Student: The nanobody in question covers a surface of strands and neighbouring loops on a DUF951 domain-containing protein from Bacillota.

The target sequence is MYELNQIVRLKKPHPCGGKDWEIVRVGEDIKLRCLTCGRFVNLTRDELKKQARPAGNAEEKKANEESGKKV

The starting nanobody is QVQLQESGGGLVQAGGSLRLSCAASGRSVSELDVGWFRQAPGTEREFVAAILASGSSTYYADSVKGRFTISIDKAKNTVYLQMNSLKPEDTAVYYCAAGDVGPSLGYEIYWGQGTQVTVSS

Predicted complex (target, then binder):
């Protein structure tokens, strides 16, 4: 189940190098924003399920930042 | 839709420089987010540098900041990676990647075939 502001990591990277995305709209399709560059993409729920890595949470990802500025 | 062709790789001594080119066809590079990635044997492909559509923003991996510069030549529909102060650790196959910035449903990434960079000591 997907919720607003949930952070998901996708298998396929954005060309900016970012892999972490915030869910910004939940409907029939899911809108995500790249946390590195701010670009938006829209995925079907099936496509998001295929692309998402096994669940990590937002707290774990914040704790894994080493310099805290780039991902 | 979009085809990417890398060039400019080769053998260079440590401390040297190379300029990689990523020539696009099918679409203007100004409409795409373009990045460079690299992969050495036995490792995962890693991010190097990116330039967002219309040259609006650039991003660099920490390992290349200050040594590599990404740029765009709209007239030639080409993205460049200027690589200075090369180190043996920069040895890898370098790939150009492009992504659409439109609101389309889906998420498509276009990859080039790669160009080998070898830095000898």
């Amino acid at each position: 189940m997907y919720e607003l502001n949930q952070i998901v990591r996708l298998k396929k990277p954005h060309p900016c190098g970012g892999k972490d995305w915030e869910i910004v709209r939940v409907g029939e399709d899911i809108k995500l924003r790249c946390l590195t560059c701010g670009r938006f993409v829209n995925l079907t729920r099936d496509e998001l399920k295929k692309q998402a890595r096994p669940a990590g949470n937002a707290e774990e990802k914040k704790a894994n930042e080493e310099s805290g500025k780039k991902v | 839709q979009v085809q990417l062709q890398e060039s400019g790789g080769g053998l260079v001594q440590a401390g040297g420089s190379l300029r990689l080119s990523c020539a696009a066809s099918g679409r203007s590079v100004s409409e795409l987010d373009v990045g460079w990635f690299r992969q050495a044997p036995g490792t995962e492909r890693e991010f190097v540098a990116a330039i967002l559509a219309s040259g609006s923003s650039t991003y660099y991996a920490d390992s290349v900041k200050g040594r590599f510069t990404i740029s765009i030549d709209k007239a030639k529909n080409t993205v460049y990676l200027q690589m200075n102060s090369l180190k043996p650790e920069d040895t890898a196959v370098y790939y150009c990647a492009a992504g659409d910035v439109g609101p389309s449903l889906g998420y498509e990434i276009y990859w080039g075939q790669g160009t080998q960079v070898t830095v000898s000591s």

What meets that surface?

Tutor: Numbering sequentially along each chain, the binder's CDR3 lies against the target's Asn42 strand and Lys12 to Pro15 loop. Binder Asp33 pairs with target His14 and Arg39, while framework Phe37 and Phe47 cover the loop around target Gly17. All structures and binding effects here come from a computer model, not from measurement. Each round is compared with the reference, the best design so far.

Student: What does V101A do in CDR3?

Tutor: Predicted affinity is about unchanged. Valine rests against target Arg39, which alanine hardly reaches. New contacts elsewhere, including binder Leu52 with target Cys37, may compensate. The starting design remains the reference.

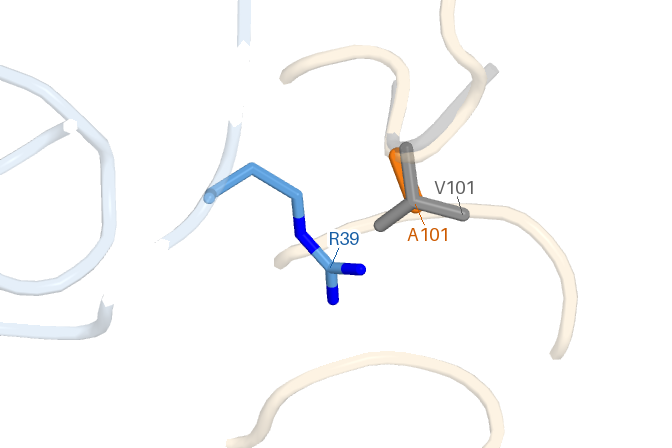
V101A beside target Arg39, with the old side chain gray, the new one orange and target residues blue. Only one of the repeated predictions is pictured each time, with dashes for its possible hydrogen bonds; the discussion ignores those that don't recur across predictions.

Student: And A50L, in CDR2?

Tutor: It is expected to reduce affinity, so alanine stays. Ala50 sits against target Cys16, and with leucine the model finds no reliable binding arrangement. There is probably too little room for it.

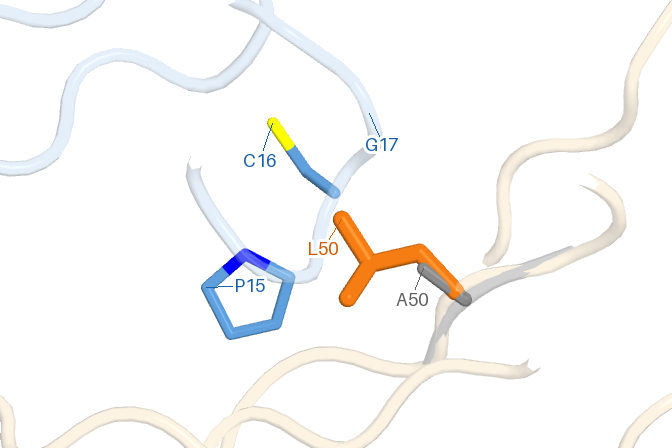
A50L overlaid on the earlier pose, near target Pro15, Cys16 and Gly17.

Student: What about I109L, in CDR3?

Tutor: Binding is predicted to be much the same. Leucine keeps isoleucine's contacts with target Lys12 and Pro15 and adds Pro13, while binder Tyr107 loses target Trp21. The reference stands.

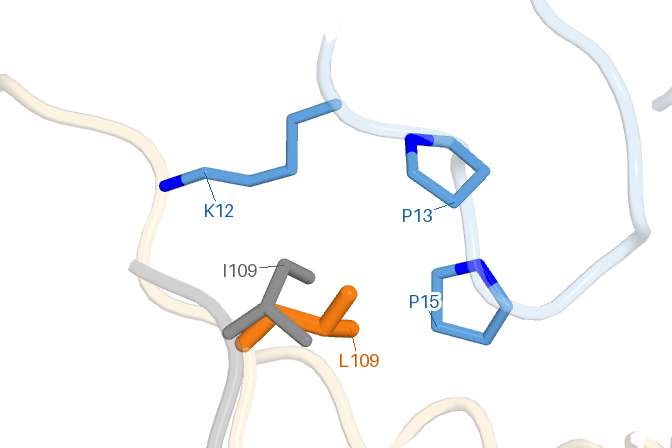
I109L with target Lys12, Pro13 and Pro15.

Student: How does G99H fare, also in CDR3?

Tutor: Predicted affinity is much higher, and this becomes the reference. Glycine only grazes target Pro15, whereas histidine packs against His14, Pro15 and Arg39 and hydrogen-bonds to His14. The ring plausibly fills an empty space. Binder Glu108 also gains a salt bridge to target Lys12, though binder Pro103 loses its backbone bond to target Asn42.

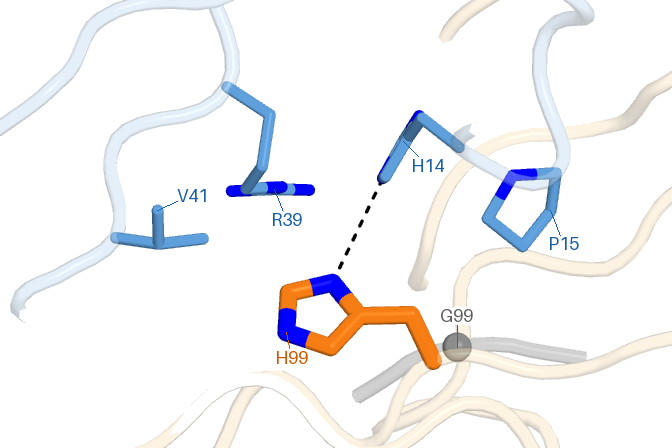
G99H among target His14, Pro15, Arg39 and Val41.

Student: Suppose Y59V in CDR2 comes with L105S and Y107T in CDR3?

Tutor: That design is far less likely to bind, by the model, and is dropped. In the reference, Tyr59 touches target Cys37, Leu105 covers target Asp29 and Asn42 to Thr44, and Tyr107 nestles among target residues including Leu10, His14 and Trp21. The variant has no dependable pose. Shrinking all three probably removes too much packing, but their effects cannot be separated.

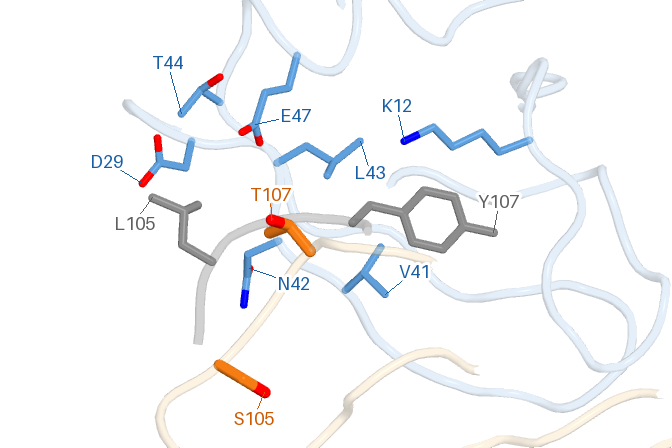
Y107T and L105S overlaid on the earlier pose, near target Lys12, Asp29 and Val41 to Thr44.

Student: And A53G in CDR2, with V101A and L105I?

Tutor: Together they are expected to hurt badly, and none is kept. Ala53 skims target Arg39 and Val101 leans on it, but the variant cannot be placed with confidence. Isoleucine branches nearer the backbone and may fit Leu105's site poorly, though no substitution is isolated here.

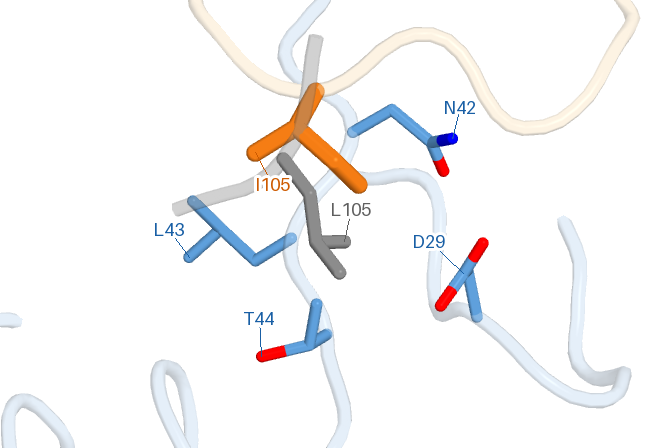
L105I with target Asp29, Asn42, Leu43 and Thr44.

Student: What of D33L in CDR1, with S104K and G106L in CDR3?

Tutor: Predicted affinity is far lower, so the reference holds. Asp33's bonds to target His14 and Arg39 vanish, as do the backbone hydrogen bonds from Ser104 and Gly106 to target Asn42. The binder sits differently, with Leu33 on target Ile7, Leu106 on target Met1, and Lys104 without a lasting partner. Losing those polar anchors together may explain the move.

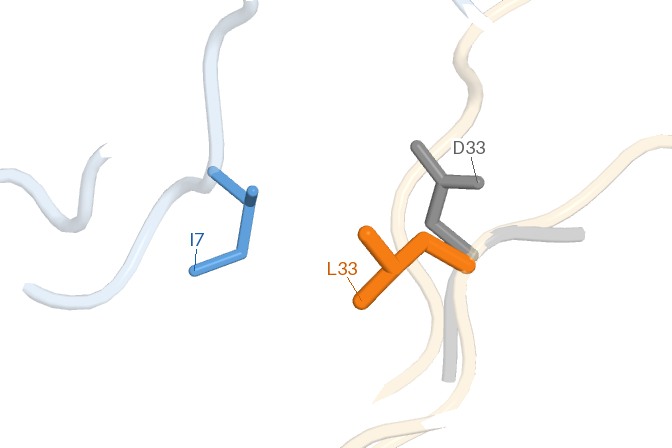
D33L near target Ile7, with the old binder overlaid on the new pose.

Student: What does Y59L do alone?

Tutor: It is expected to enhance affinity, and joins the reference. Tyrosine packs against target Cys37, while leucine only brushes target Cys16 and Thr36. Binder Tyr107 also loses target Val41 and a hydrogen bond to Pro13, so the contacts do not explain the gain.

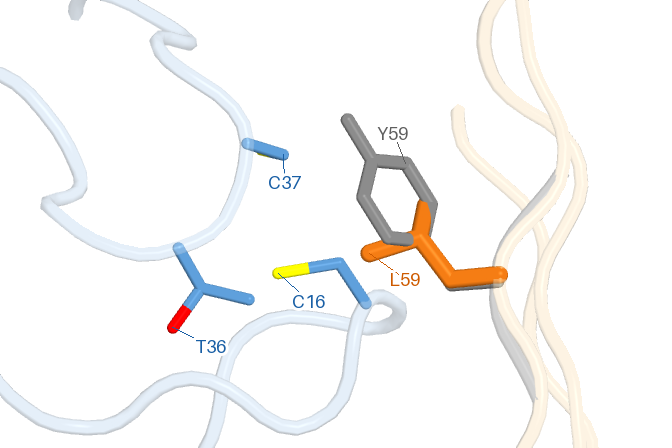
Y59L beside target Cys16, Thr36 and Cys37.

Student: And I109V?

Tutor: The model sees little change in affinity, and the reference stays. Valine reaches target Lys12 and Pro15 just as isoleucine does, and binder Tyr107 regains its bond to target Pro13. Similar aliphatic side chains seem interchangeable here.

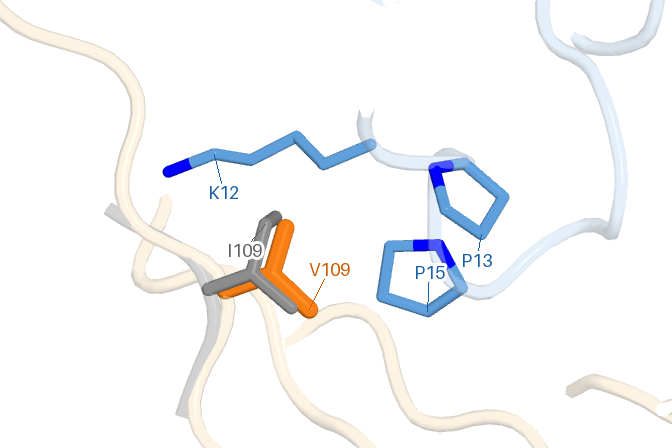
I109V with target Lys12, Pro13 and Pro15.

Student: How about A53G, L105R and Y107F together?

Tutor: They are expected to reduce affinity sharply and are discarded. Gly53 skims target Arg39 as alanine does, and Phe107 keeps tyrosine's packing, though not its bond to the target's His14 backbone. Arg105 gives up leucine's broad contact and scarcely meets target Asn42, while binder His99 loses target Arg39. The long, charged arginine is a likely culprit, but it is not tested alone.

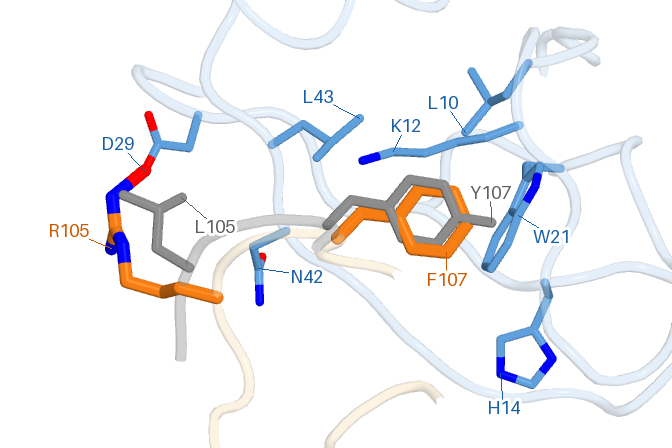
Y107F and L105R with target Leu10, Lys12, His14, Trp21, Asp29, Asn42 and Leu43.

Student: What if Y107F comes with S104T and I109V?

Tutor: Predicted affinity is higher, and all three enter the reference. Thr104 keeps serine's backbone bond to target Asn42, and Val109 stays on target Lys12 and Pro15. Phe107 packs against target Leu10, Lys12, His14, Trp21 and Leu43, a largely hydrophobic site where tyrosine's hydroxyl appears dispensable. Binder His99 loses its hydrogen bond to target His14 and its contact with Arg39. No single substitution can take the credit.

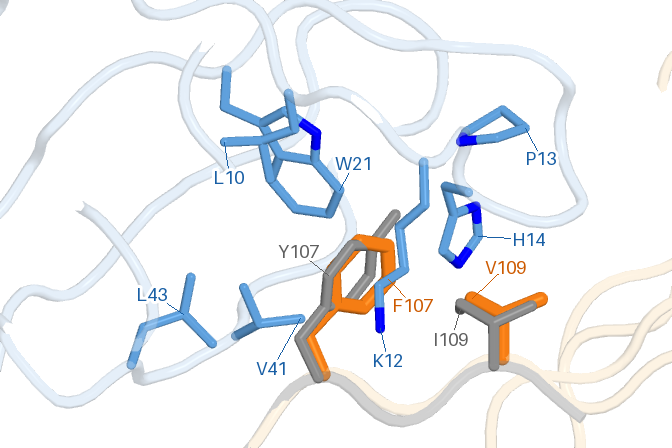
Y107F and I109V with target Leu10, Lys12 to His14, Trp21, Val41 and Leu43.

Student: What does V101A do on this reference?

Tutor: Here it is expected to hurt, so valine stays. Alanine still touches target Arg39, but binder Thr104 loses its backbone bond to target Asn42. Since this substitution is neutral in the starting design, valine's contribution seems to depend on the surrounding residues.

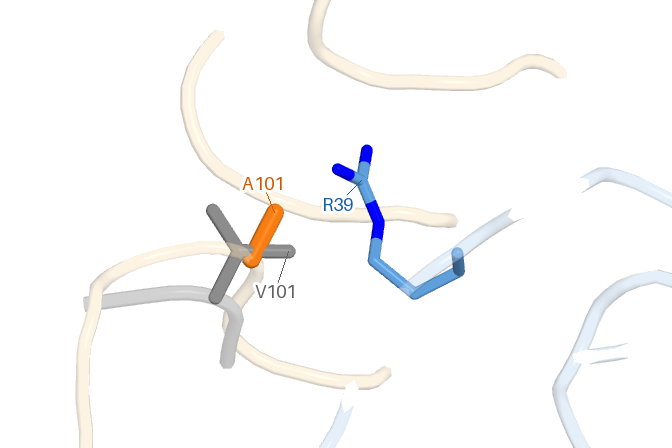
V101A next to target Arg39.

Student: And D33A?

Tutor: The binder is much less likely to bind, by the model, and aspartate is retained. Alanine can form neither the salt bridge to target Arg39 nor the hydrogen bond to target His14, and no convincing pose emerges.

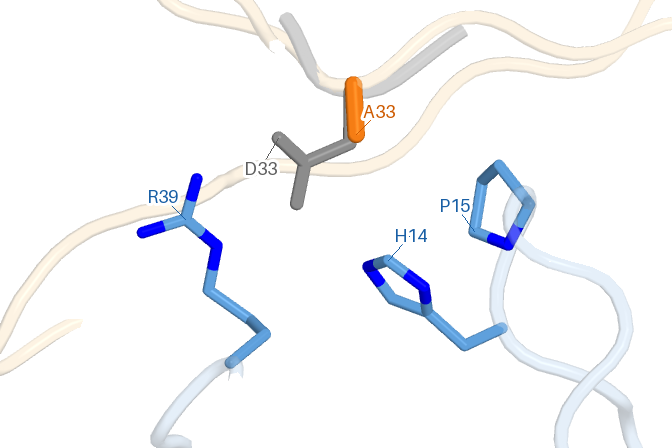
D33A overlaid on the earlier pose, near target His14, Pro15 and Arg39.

Student: What about D33S?

Tutor: Again predicted affinity is far lower, and the reference is unchanged. The pose is uncertain here too. Serine can hydrogen-bond but is shorter and uncharged, suggesting that target His14 and Arg39 need the carboxylate's charge and reach.

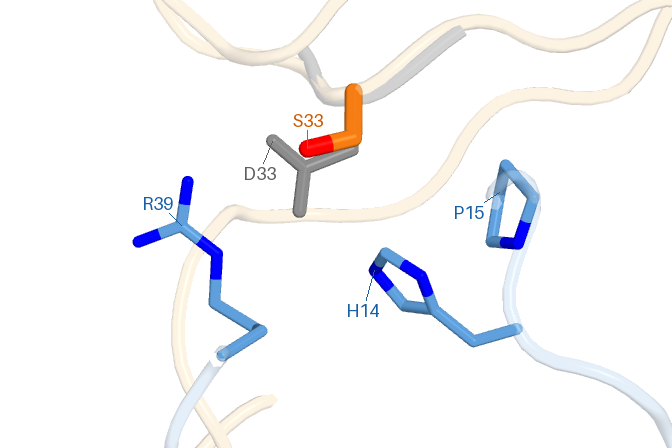
D33S overlaid on the earlier pose, near target His14, Pro15 and Arg39.

Student: How does G102L fare, in CDR3?

Tutor: It is expected neither to help nor to hurt, and is not adopted. Neither glycine nor leucine makes sustained contact with the target, so the added bulk apparently has nothing to pack against.

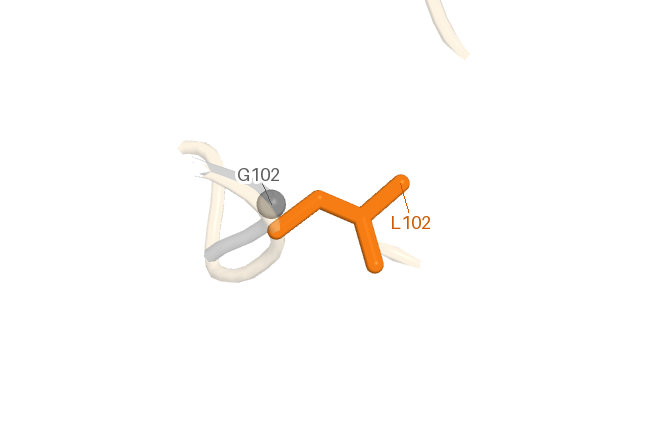
G102L, with no target residue close enough to draw.

Student: And L52V, in CDR2?

Tutor: Predicted affinity is lower, so leucine remains. It packs against target Cys37, which the shorter valine hardly reaches, and binder Phe37 also loses target Pro13. Leucine's length seems useful here.

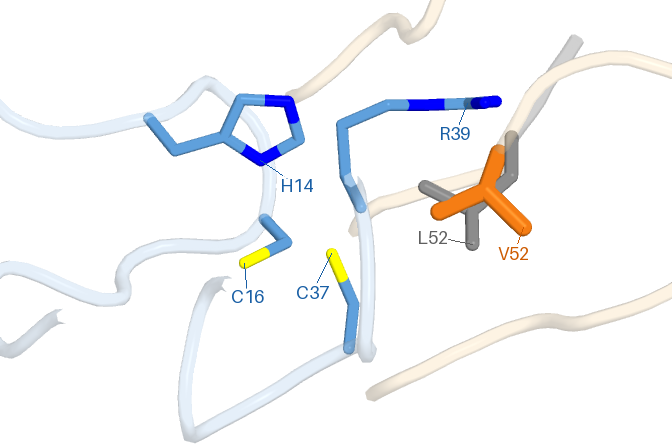
L52V with target His14, Cys16, Cys37 and Arg39.

Student: What does A98V do, at the base of CDR3?

Tutor: It is expected to reduce affinity and is left out. Both residues merely graze target Pro15. Binder Glu108 gains a salt bridge to target Lys12 but also comes near target Glu47. That repulsion might contribute, though the cause is unclear.

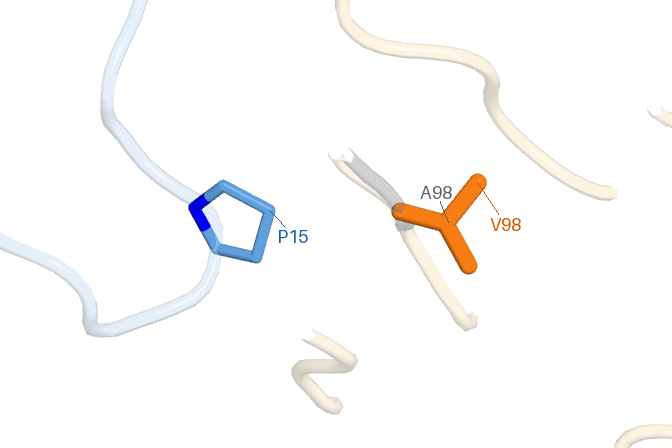
A98V beside target Pro15.

Student: Which design comes out best, and what does this target want?

Tutor: The best carries Y59L, G99H, S104T, Y107F and I109V, with a confidently modelled interface and much higher predicted affinity than the start.

Its sequence is QVQLQESGGGLVQAGGSLRLSCAASGRSVSELDVGWFRQAPGTEREFVAAILASGSSTLYADSVKGRFTISIDKAKNTVYLQMNSLKPEDTAVYYCAAHDVGPTLGFEVYWGQGTQVTVSS

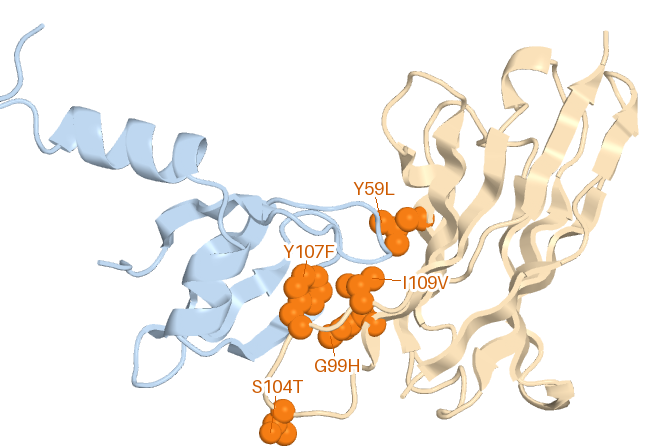
The final complex, with the target pale blue, the binder pale orange and side chains that differ from the start as orange spheres.

Tutor: The predictions favor aspartate at binder position 33, facing target His14 and Arg39, and histidine at 99, packed against target His14 and Pro15. Along the target's Asn42 strand, they favor keeping the backbone bonds from 104 and Gly106, with Leu105 between them and an aromatic ring at 107, although the evidence for these comes from combined substitutions. Near the target's cysteines, they favor a small Ala50 and leucines at 52 and 59, alongside the unchanged framework phenylalanines. Valine suits 101, while 109 accepts valine, leucine or isoleucine, and 102 tolerates leucine without benefit. They argue against removing the charge at 33, enlarging 50 or 98, and shortening 52.